# Fitting a nanobody to a leucine patch with a charged rim

How do you cover exposed leucines without leaving the charges around them stripped of water and unpaired? That is the problem at this site on the putative uridine kinase C227.14 from Schizosaccharomyces pombe, where a helix and a neighbouring strand form a hydrophobic patch bordered by both acidic and basic side chains.

Target sequence: MALQVDAPDVSSYDELYNRAVELLKHQQRVLIGLAGGPGSGKSTLCAILAKAWNERFGSEIVKIIPMDGFHYSLEELDRFDNPEKARALRGAEWTFDADLFYSLVRLMKKITDRELYAPSFDHAIGDPVVDDICVEPKNRILIFEGNYLLLNKPPWSDACKLYDIKAYLPVEHSVARARVAHRHLVSGLCATEEEAIERTDRNDMINLTFVEKNMVTPDIVLQQLRLKTVKTSSL

Starting nanobody (VHH): QWQLVESGGGLVQAGGSLRLSCTASGFTFKRYYMGWYRQTAGNEREWVAFITLGGKTIYADSVKGRFTISRDNAKNTVYLQMNSLKPEDTAVYYCAAFPMPSGNWWHWGQGTPVTVSS

In silico complex, binder last:
């Protein structure tokens, strides 16, 4: 008996995979900068791609480094000139430690024969966790993913010179708005749908527009992830 | 303007211990990986140890279990505690900060010589 289920259709991203694997013939590490605004679905896409590509390759060749870990901590935001504004607008470009991000991109491009570490973001704590992501020599494809990876503003634009492949995941604004508002509600950041929408419009949609207006030209424009129906074995 | 100054080297008998220090100035110390390298005459510098922003330590196989890297961000200082020293550990030891904004991948101090006699 065979079951039919929906599964992610990763074949739309074969061009990106094939370009990365071709580069691995000539260099030890390939850096992919994958940008998309709030609500684009970039984190979900990257997780699905990493799983599929690691399975295809037969080892953990892909490691994902989310930009989330490079948020200034809440303690650091409290030392800004206007801490209330910095906390309220967390997610805006200037609330990330871009210099640290650029430094670690440089480090991971250069040092490929030892383990290195990058910060992550703990959503339960609401703050970064230093040294939480281990990058090992076997991780020859690094996918950096985040809102501002392709931003045409230093030091983000300096990091762009180090990515081997610049990828962008566009999203329609109505889709992004709905996704982000829902996330604010289910995460408990906002208590009501009205509050979630207002916060989304005041913060995340402004950040999305900022990214769209101020990015370098990507090498590849990605499509939104689609599902396809596949058969599974039933036992 | 960026300076790294190593100290604590010297002559020691095999099996002995030394503690190297490296004091940094001219940059925001806590934002950099710090490390130690060593060099013997006629050879390239050999990596010894790294310490991350969060204090994780990573060692070359040849020194694991004998050497300990640490940092004190309040004093802008990185240390290398070297125990159970062997004649093969004889080298000039260099402190490094990386990666450097100036485009230099490693900024090196002058080095501190360590001699381990048999």
């Amino acid at each position: 008996m065979a079951l039919q289920v929906d599964a992610p259709d990763v074949s739309s991203y074969d061009e990106l995979y094939n370009r990365a694997v071709e580069l691995l013939k000539h260099q030890q590490r390939v850096l992919i900068g994958l940008a998309g605004g709030p609500g684009s679905g970039k984190s979900t896409l990257c997780a699905i791609l990493a799983k599929a590509w690691n399975e295809r390759f037969g080892s953990e060749i892909v490691k994902i480094i989310p930009m989330d870990g490079f948020h200034y901590s809440l303690e650091e935001l409290d030392r800004f000139d206007n801490p209330e504004k910095a906390r309220a607008l967390r997610g805006a470009e200037w609330t990330f430690d871009a210099d640290l991000f650029y430094s670690l991109v440089r480090l991971m491009k250069k040092i490929t024969d030892r383990e290195l570490y990058a910060p992550s973001f703990d959503h339960a704590i609401g703050d970064p966790v230093v040294d939480d992501i281990c990058v090992e020599p076997k991780n020859r494809i690094l996918i950096f993913e985040g809102n501002y990876l392709l931003l045409n503003k230093p030091p983000w634009s300096d990091a762009c010179k180090l990515y081997d492949i610049k990828a962008y995941l566009p999203v329609e604004h109505s889709v992004a708005r709905a996704r982000v508002a829902h996330r604010h509600l289910v995460s408990g950041l906002c208590a009501t749908e009205e509050e979630a929408i207002e916060r989304t419009d005041r913060n995340d949609m402004i950040n999305l527009t900022f990214v769209e207006k101020n990015m370098v030209t990507p090498d590849i424009v990605l499509q939104q992830l689609r599902l396809k129906t596949v058969k599974t074995s039933s036992l | 303007q960026w300076q790294l100054v190593e100290s604590g080297g010297g002559l020691v008998q095999a099996g002995g211990s030394l503690r190297l220090s490296c004091t940094a100035s001219g940059f925001t110390f806590k934002r950099y990986y710090m490390g130690w390298y060593r060099q013997t005459a006629g050879n390239e510098r050999e990596w010894v140890a790294f310490i991350t922003l969060g204090g994780k330590t990573i060692y070359a196989d040849s020194v694991k279990g004998r050497f300990t890297i640490s940092r004190d961000n309040a004093k802008n200082t990185v240390y290398l505690q070297m125990n159970s020293l062997k004649p093969e550990d004889t080298a000039v030891y260099y402190c490094a900060a990386f990666p450097m904004p100036s485009g230099n991948w490693w900024h090196w101090g002058q080095g501190t010589p360590v001699t381990v006699s048999s």

All structures and binding outcomes here are computed predictions, not measurements. Numbering is sequential along each chain and follows no antibody scheme.

In the starting model, binder Tyr33, Phe50, Leu53, Phe98 and Pro99 cover the patch formed by target Leu100, Leu104, Leu107, Ile111 and Leu116. Each step modifies the running best, and its substitutions carry forward only if predicted binding improves.

## CDR1, CDR2 and CDR3 along the rim

Step 1 combines Lys30His and Trp105Ala. Binder Lys30 in CDR1 sits near the like charge of target Arg79, while Trp105 in CDR3 rests against target Arg106 and Lys110. Predicted binding is about unchanged, so the starting design remains the running best.

His30 only grazes target Glu76, and Ala105 hardly reaches target Arg106. Binder Arg31 gains a salt bridge to Glu76, while binder Ile58, Phe98 and Pro99 lose some packing. Gains and losses may be cancelling.

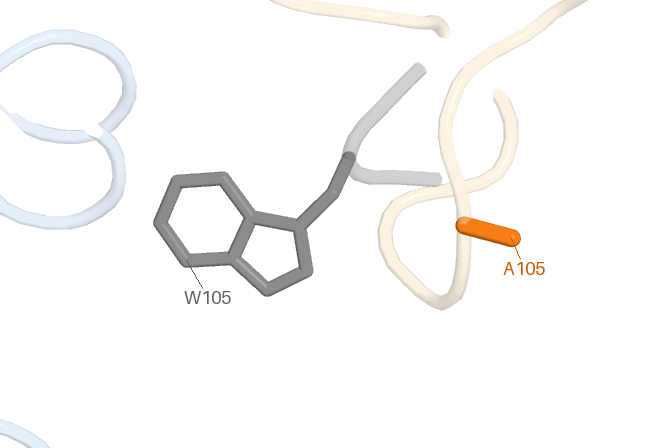
Trp105Ala, with the old binder laid onto the new pose; close-ups show the old side chain in gray, the new in orange and target residues in blue, though none is near enough to draw here. The close-ups each come from a single predicted structure, whose polar contacts are dashed; the text counts only contacts that most of the models share.

Step 2 pairs Lys30Arg with Asn104Asp. Lys30 again starts beside target Arg79, and binder Asn104 in CDR3 just brushes target Arg106. The pair is expected to raise affinity for the target, and both substitutions carry forward.

Arg30 lightly touches target Glu76 and is clear of Arg79, while Asp104 forms a backbone hydrogen bond with Arg106. Less repulsion at one edge and an acid near the basic edge could both help, but neither is tested alone.

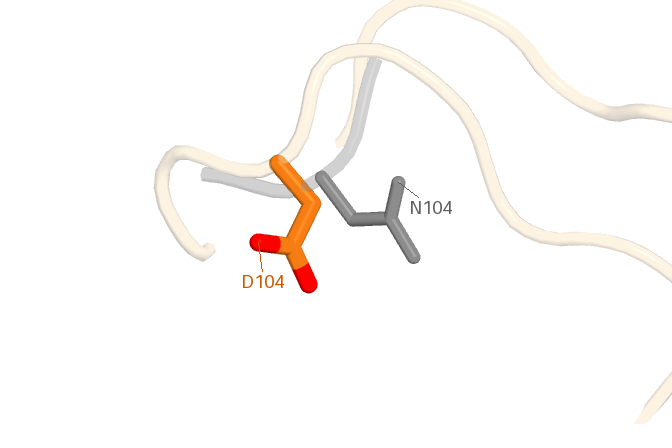
Asn104Asp, with no target residue near enough to draw.

Step 3 is Thr52Asn in CDR2, where the threonine hydrogen-bonds to target Asp131. With this variant, binding is expected to decrease sharply relative to the running best, so Thr52 stays.

The binder can no longer be placed reliably, which leaves no new contacts to interpret. Asparagine is also polar, but its longer amide probably cannot reproduce the geometry of the threonine hydroxyl.

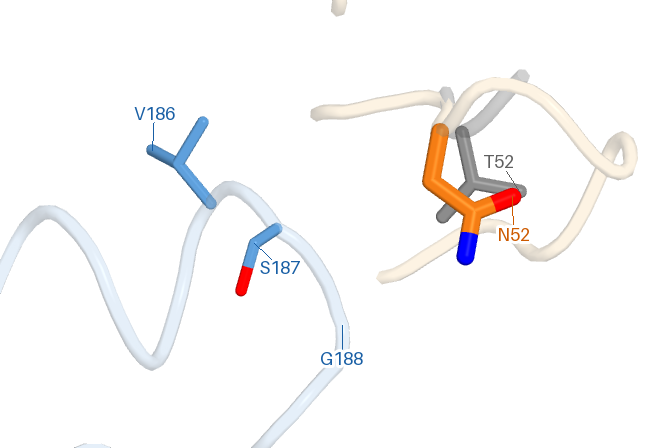
Thr52Asn, with the old binder laid onto the new pose and target Val186, Ser187 and Gly188 drawn.

Step 4 makes Arg30Lys and Asp104Met, replacing the residues that graze target Glu76 and hydrogen-bond to target Arg106. The prediction is greatly weakened binding, and neither substitution is kept.

Lys30 is back near target Arg79, and Met104 scarcely contacts Arg106. The pose shifts, bringing binder Arg31 near Arg79 too and costing binder Tyr33 its contact with target Leu107 and its hydrogen bond to the backbone of target Tyr117. Poorer charge matching at the rim may be disturbing the centre.

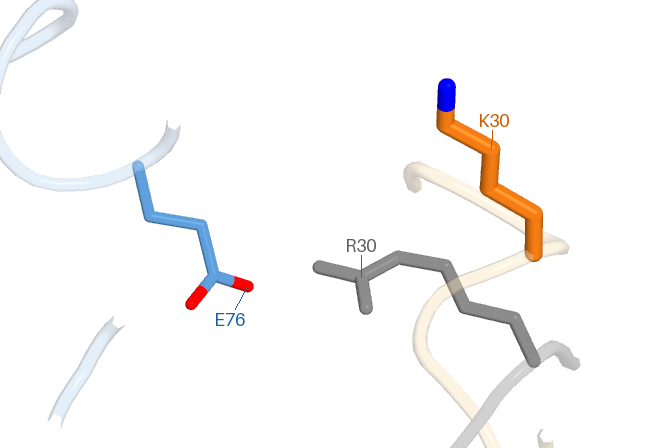
Arg30Lys beside target Glu76.

## The hydrophobic centre

Step 5 is Phe98Ile in CDR3, where the ring lies against target Leu107 and Ile111. This substitution is expected to raise affinity, and it joins the running best.

Ile98 holds on to Leu107, and binder Trp105 now reaches Ile111. A smaller, branched side chain plausibly lets the loop settle more comfortably against the helix.

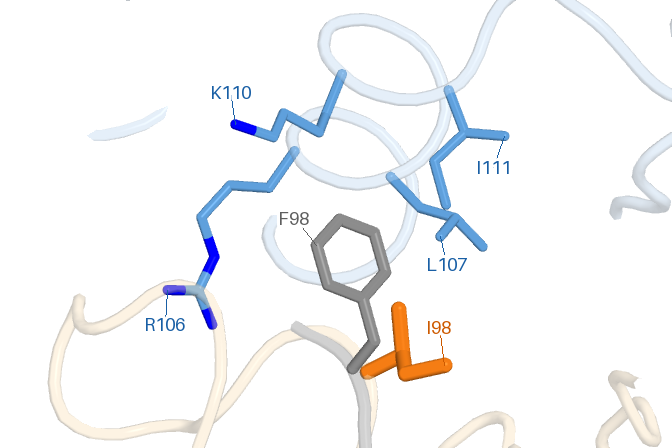
Phe98Ile with target Arg106, Leu107, Lys110 and Ile111.

Step 6 is Leu53Gln, at a CDR2 position that leans on target Leu100. Binding is expected to stay roughly level with the running best, which keeps Leu53.

Gln53 still contacts Leu100. Elsewhere, binder Arg31 adds a salt bridge to target Asp99, and binder Tyr32 and Tyr33 meet target Ser103 and Leu104 respectively. These gains may offset the cost of putting an amide against a leucine.

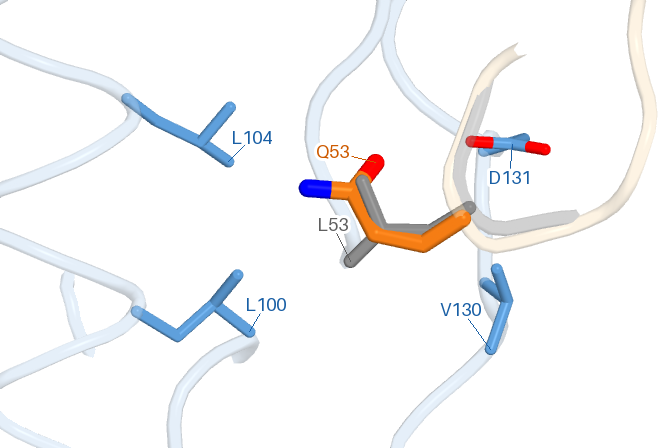
Leu53Gln with target Leu100, Leu104, Val130 and Asp131.

Step 7, Leu53Met, replaces the same leucine on target Leu100. Predicted binding is weakened relative to the running best, so methionine is dropped.

Met53 reaches both target Leu100 and Leu104, but binder Phe50 and Trp105 lose target Ile111, and binder Met100 loses its backbone hydrogen bond with target Arg106. The extra reach seems to come at the expense of fit elsewhere.

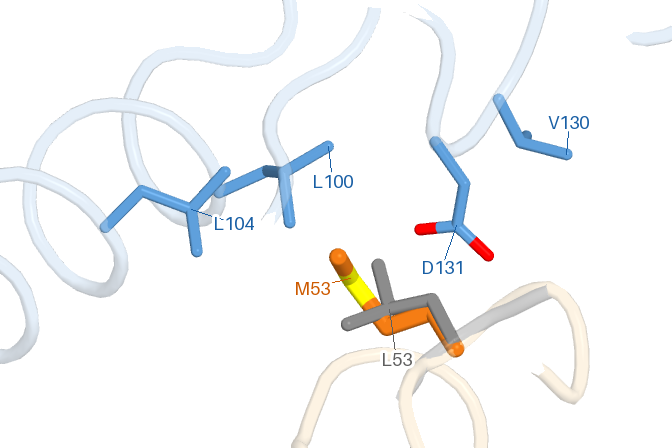
Leu53Met with target Leu100, Leu104, Val130 and Asp131.

Step 8 tries Leu53Phe at that same contact with target Leu100. It is expected to raise affinity and is carried forward.

Phe53 spans target Leu100 and Leu104, while binder Arg30 and Arg31 gain salt bridges to target Asp97 and Asp99 respectively. Methionine touches the same leucines, so reach alone cannot be the reason. A flat, rigid ring may cover them in a way that also seats CDR1 well.

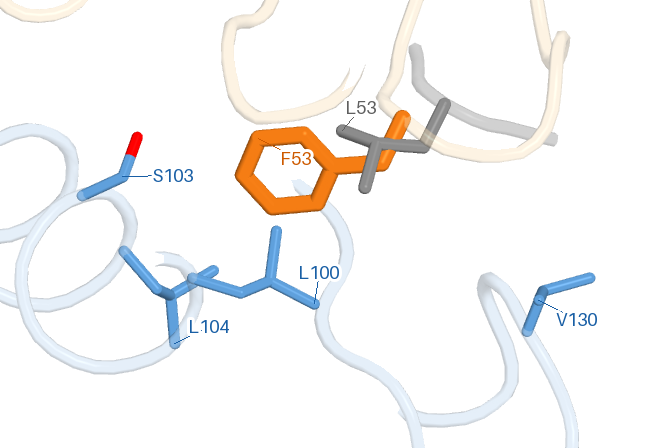
Leu53Phe with target Leu100, Ser103, Leu104 and Val130.

Step 9 is Phe50Val in CDR2, where the ring contacts target Ile111, Arg114 and Leu116. Binding is expected to fall far below that of the running best, so Phe50 stays.

The variant has no dependable bound arrangement. Valine is hydrophobic too, but is probably too short to fill the space the ring occupies.

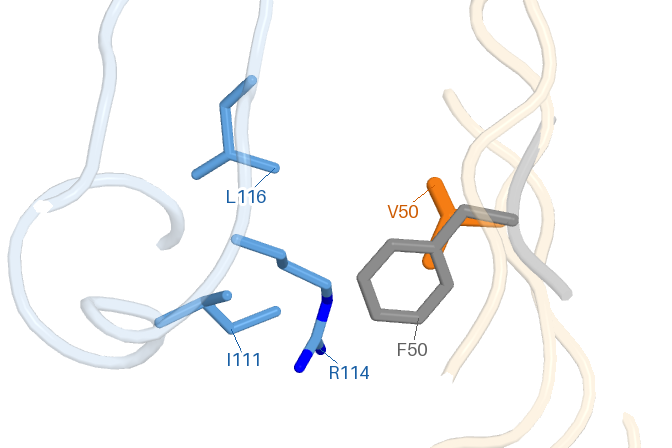
Phe50Val with target Ile111, Arg114 and Leu116.

## The target's aspartates

Step 10 is Arg31Asn in CDR1. The arginine forms salt bridges with target Asp97 and Asp99, lies against target Leu100 and has a backbone hydrogen bond with target Ser103. The prediction is weaker binding, and Arg31 is retained.

Asn31 keeps only the Leu100 contact. Binder Arg30 also loses its salt bridge, and binder Ile98 and Pro99 come away from target Leu107. The penalty may reflect this wider loosening as much as the missing charge.

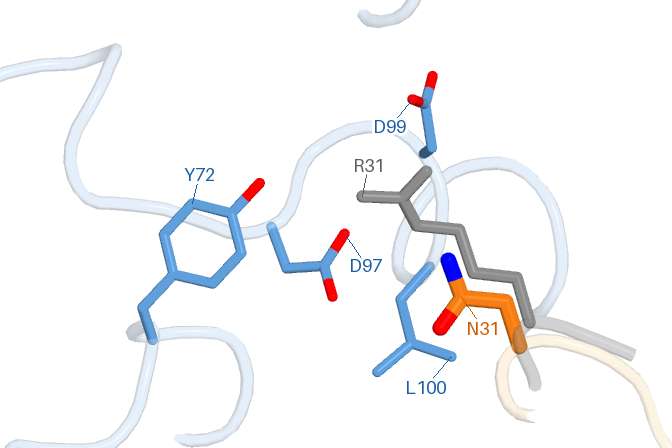
Arg31Asn with target Tyr72, Asp97, Asp99 and Leu100.

Step 11 is Lys56Met in CDR2, where the lysine runs along target Tyr117 and Asp131. It is expected to lower affinity and is not kept.

Met56 retains both contacts, although binder Met100 loses its backbone hydrogen bond with target Arg106. Since local packing survives, the lysine's positive charge near Asp131 is a likely contributor.

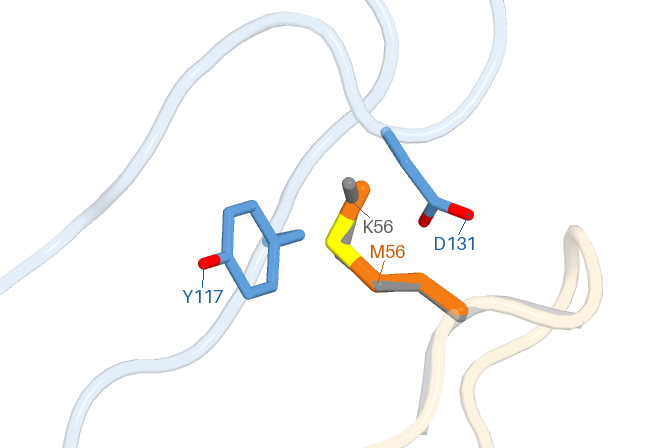
Lys56Met with target Tyr117 and Asp131.

## CDR3 on the helix, and the neighbouring loops

Step 12 combines Met100Glu and Trp105Tyr. Binder Met100 has a backbone hydrogen bond with target Arg106, and Trp105 by now has no persistent target contact. Binding is expected to increase relative to the running best, and both substitutions carry forward.

Glu100 keeps the backbone bond, and Tyr105 likewise lacks a lasting contact. Binder Ile98 gains target Ile111, and binder Lys56 adds a backbone hydrogen bond with target Asp131. An acid may suit the region around target Arg106 and Lys110, but no salt bridge appears and the two effects cannot be separated.

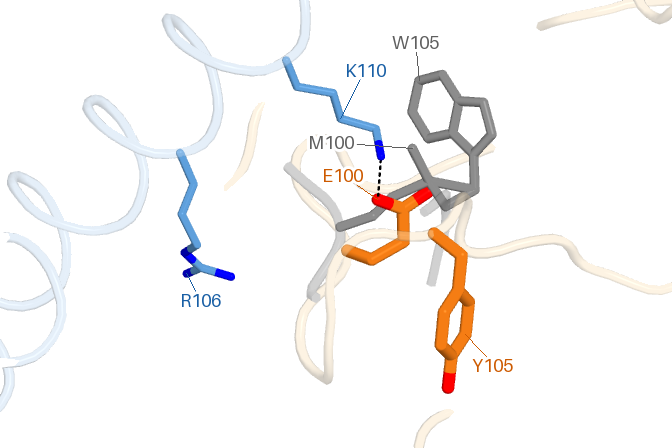
Met100Glu and Trp105Tyr with target Arg106 and Lys110.

Step 13 pairs Arg31Ser with Pro99His. Arg31 engages target Tyr72, Asp97, Asp99, Leu100 and Ser103, while Pro99 sits on target Ser103, Arg106 and Leu107. Predicted binding is about unchanged, and the running best stands.

Ser31 loses the salt bridges but keeps Leu100 and, unlike Asn31, the backbone bond with Ser103. His99 only skims Arg106, while binder Tyr32 now contacts Ser103 and hydrogen-bonds to Arg106. That may compensate, though the contacts do not fully explain why so much loss is tolerated.

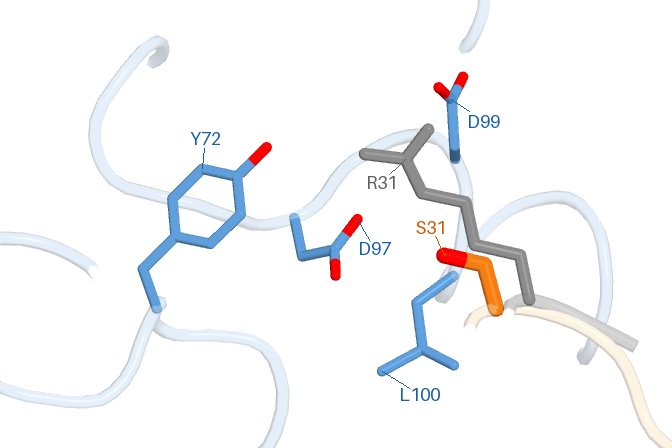
Arg31Ser with target Tyr72, Asp97, Asp99 and Leu100.

Step 14 makes Gly55His and Glu100Gln. Binder Gly55 in CDR2 grazes target Asp131, and Glu100 has its backbone bond with target Arg106. Together they are expected to lower affinity, so neither is kept.

Both new residues preserve those contacts, but binder Thr52 loses packing against target Tyr117 and Asp131, and the backbone bond with Asp131 passes from binder Lys56 to Gly54. Crowding in the CDR2 turn, loss of the negative charge, or both could be responsible.

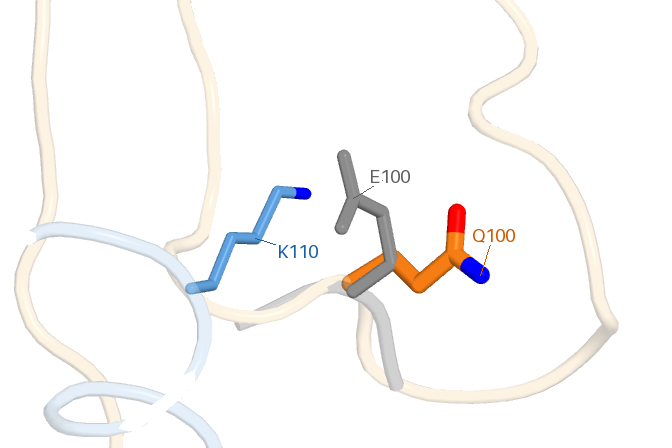
Glu100Gln beside target Lys110.

Step 15 is Ile98Val, trimming the side chain that rests on target Leu107 and Ile111. Binding is expected to stay about level with the running best, so Ile98 remains.

Val98 reaches both residues, suggesting that a compact branched side chain is enough here.

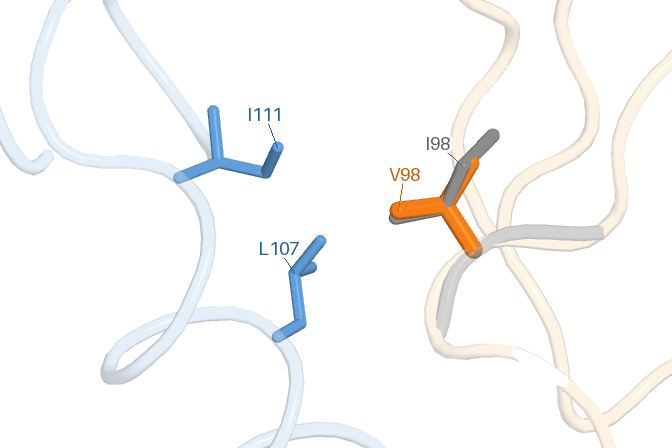
Ile98Val with target Leu107 and Ile111.

## The interface as a whole

The overall best is the design from step 12, carrying Lys30Arg, Leu53Phe, Phe98Ile, Met100Glu, Asn104Asp and Trp105Tyr. It is predicted to bind far better than the start, and its interface is modelled with confidence.

Final sequence: QWQLVESGGGLVQAGGSLRLSCTASGFTFRRYYMGWYRQTAGNEREWVAFITFGGKTIYADSVKGRFTISRDNAKNTVYLQMNSLKPEDTAVYYCAAIPEPSGDYWHWGQGTPVTVSS

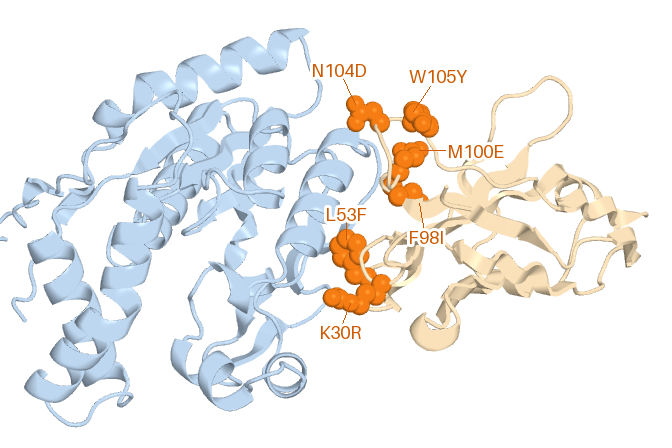
The whole final complex, with the target in pale blue, the binder in pale orange and side chains that differ from the start as orange spheres.

Over the target's hydrophobic patch, the predictions favor phenylalanine at binder positions 50 and 53 and a smaller branched residue, isoleucine or valine, at 98. Binder Tyr33, Trp47, Ile58 and Trp106 add packing, though none is varied here.

Around the rim, they favor complementary polar groups: binder Arg30 and Arg31 facing target Asp97 and Asp99, and binder Thr52 and Lys56 at target Asp131. Arg31 is not indispensable, since serine is tolerated alongside Pro99His. Acids at binder positions 100 and 104 appear to suit the basic edge around target Arg106, although that evidence comes only from paired substitutions.

The changes most strongly disfavored are valine at binder position 50, asparagine at 52, and lysine at 30 together with methionine at 104. The predictions also argue against asparagine at 31, methionine at 53 or 56, and histidine at 55 combined with glutamine at 100.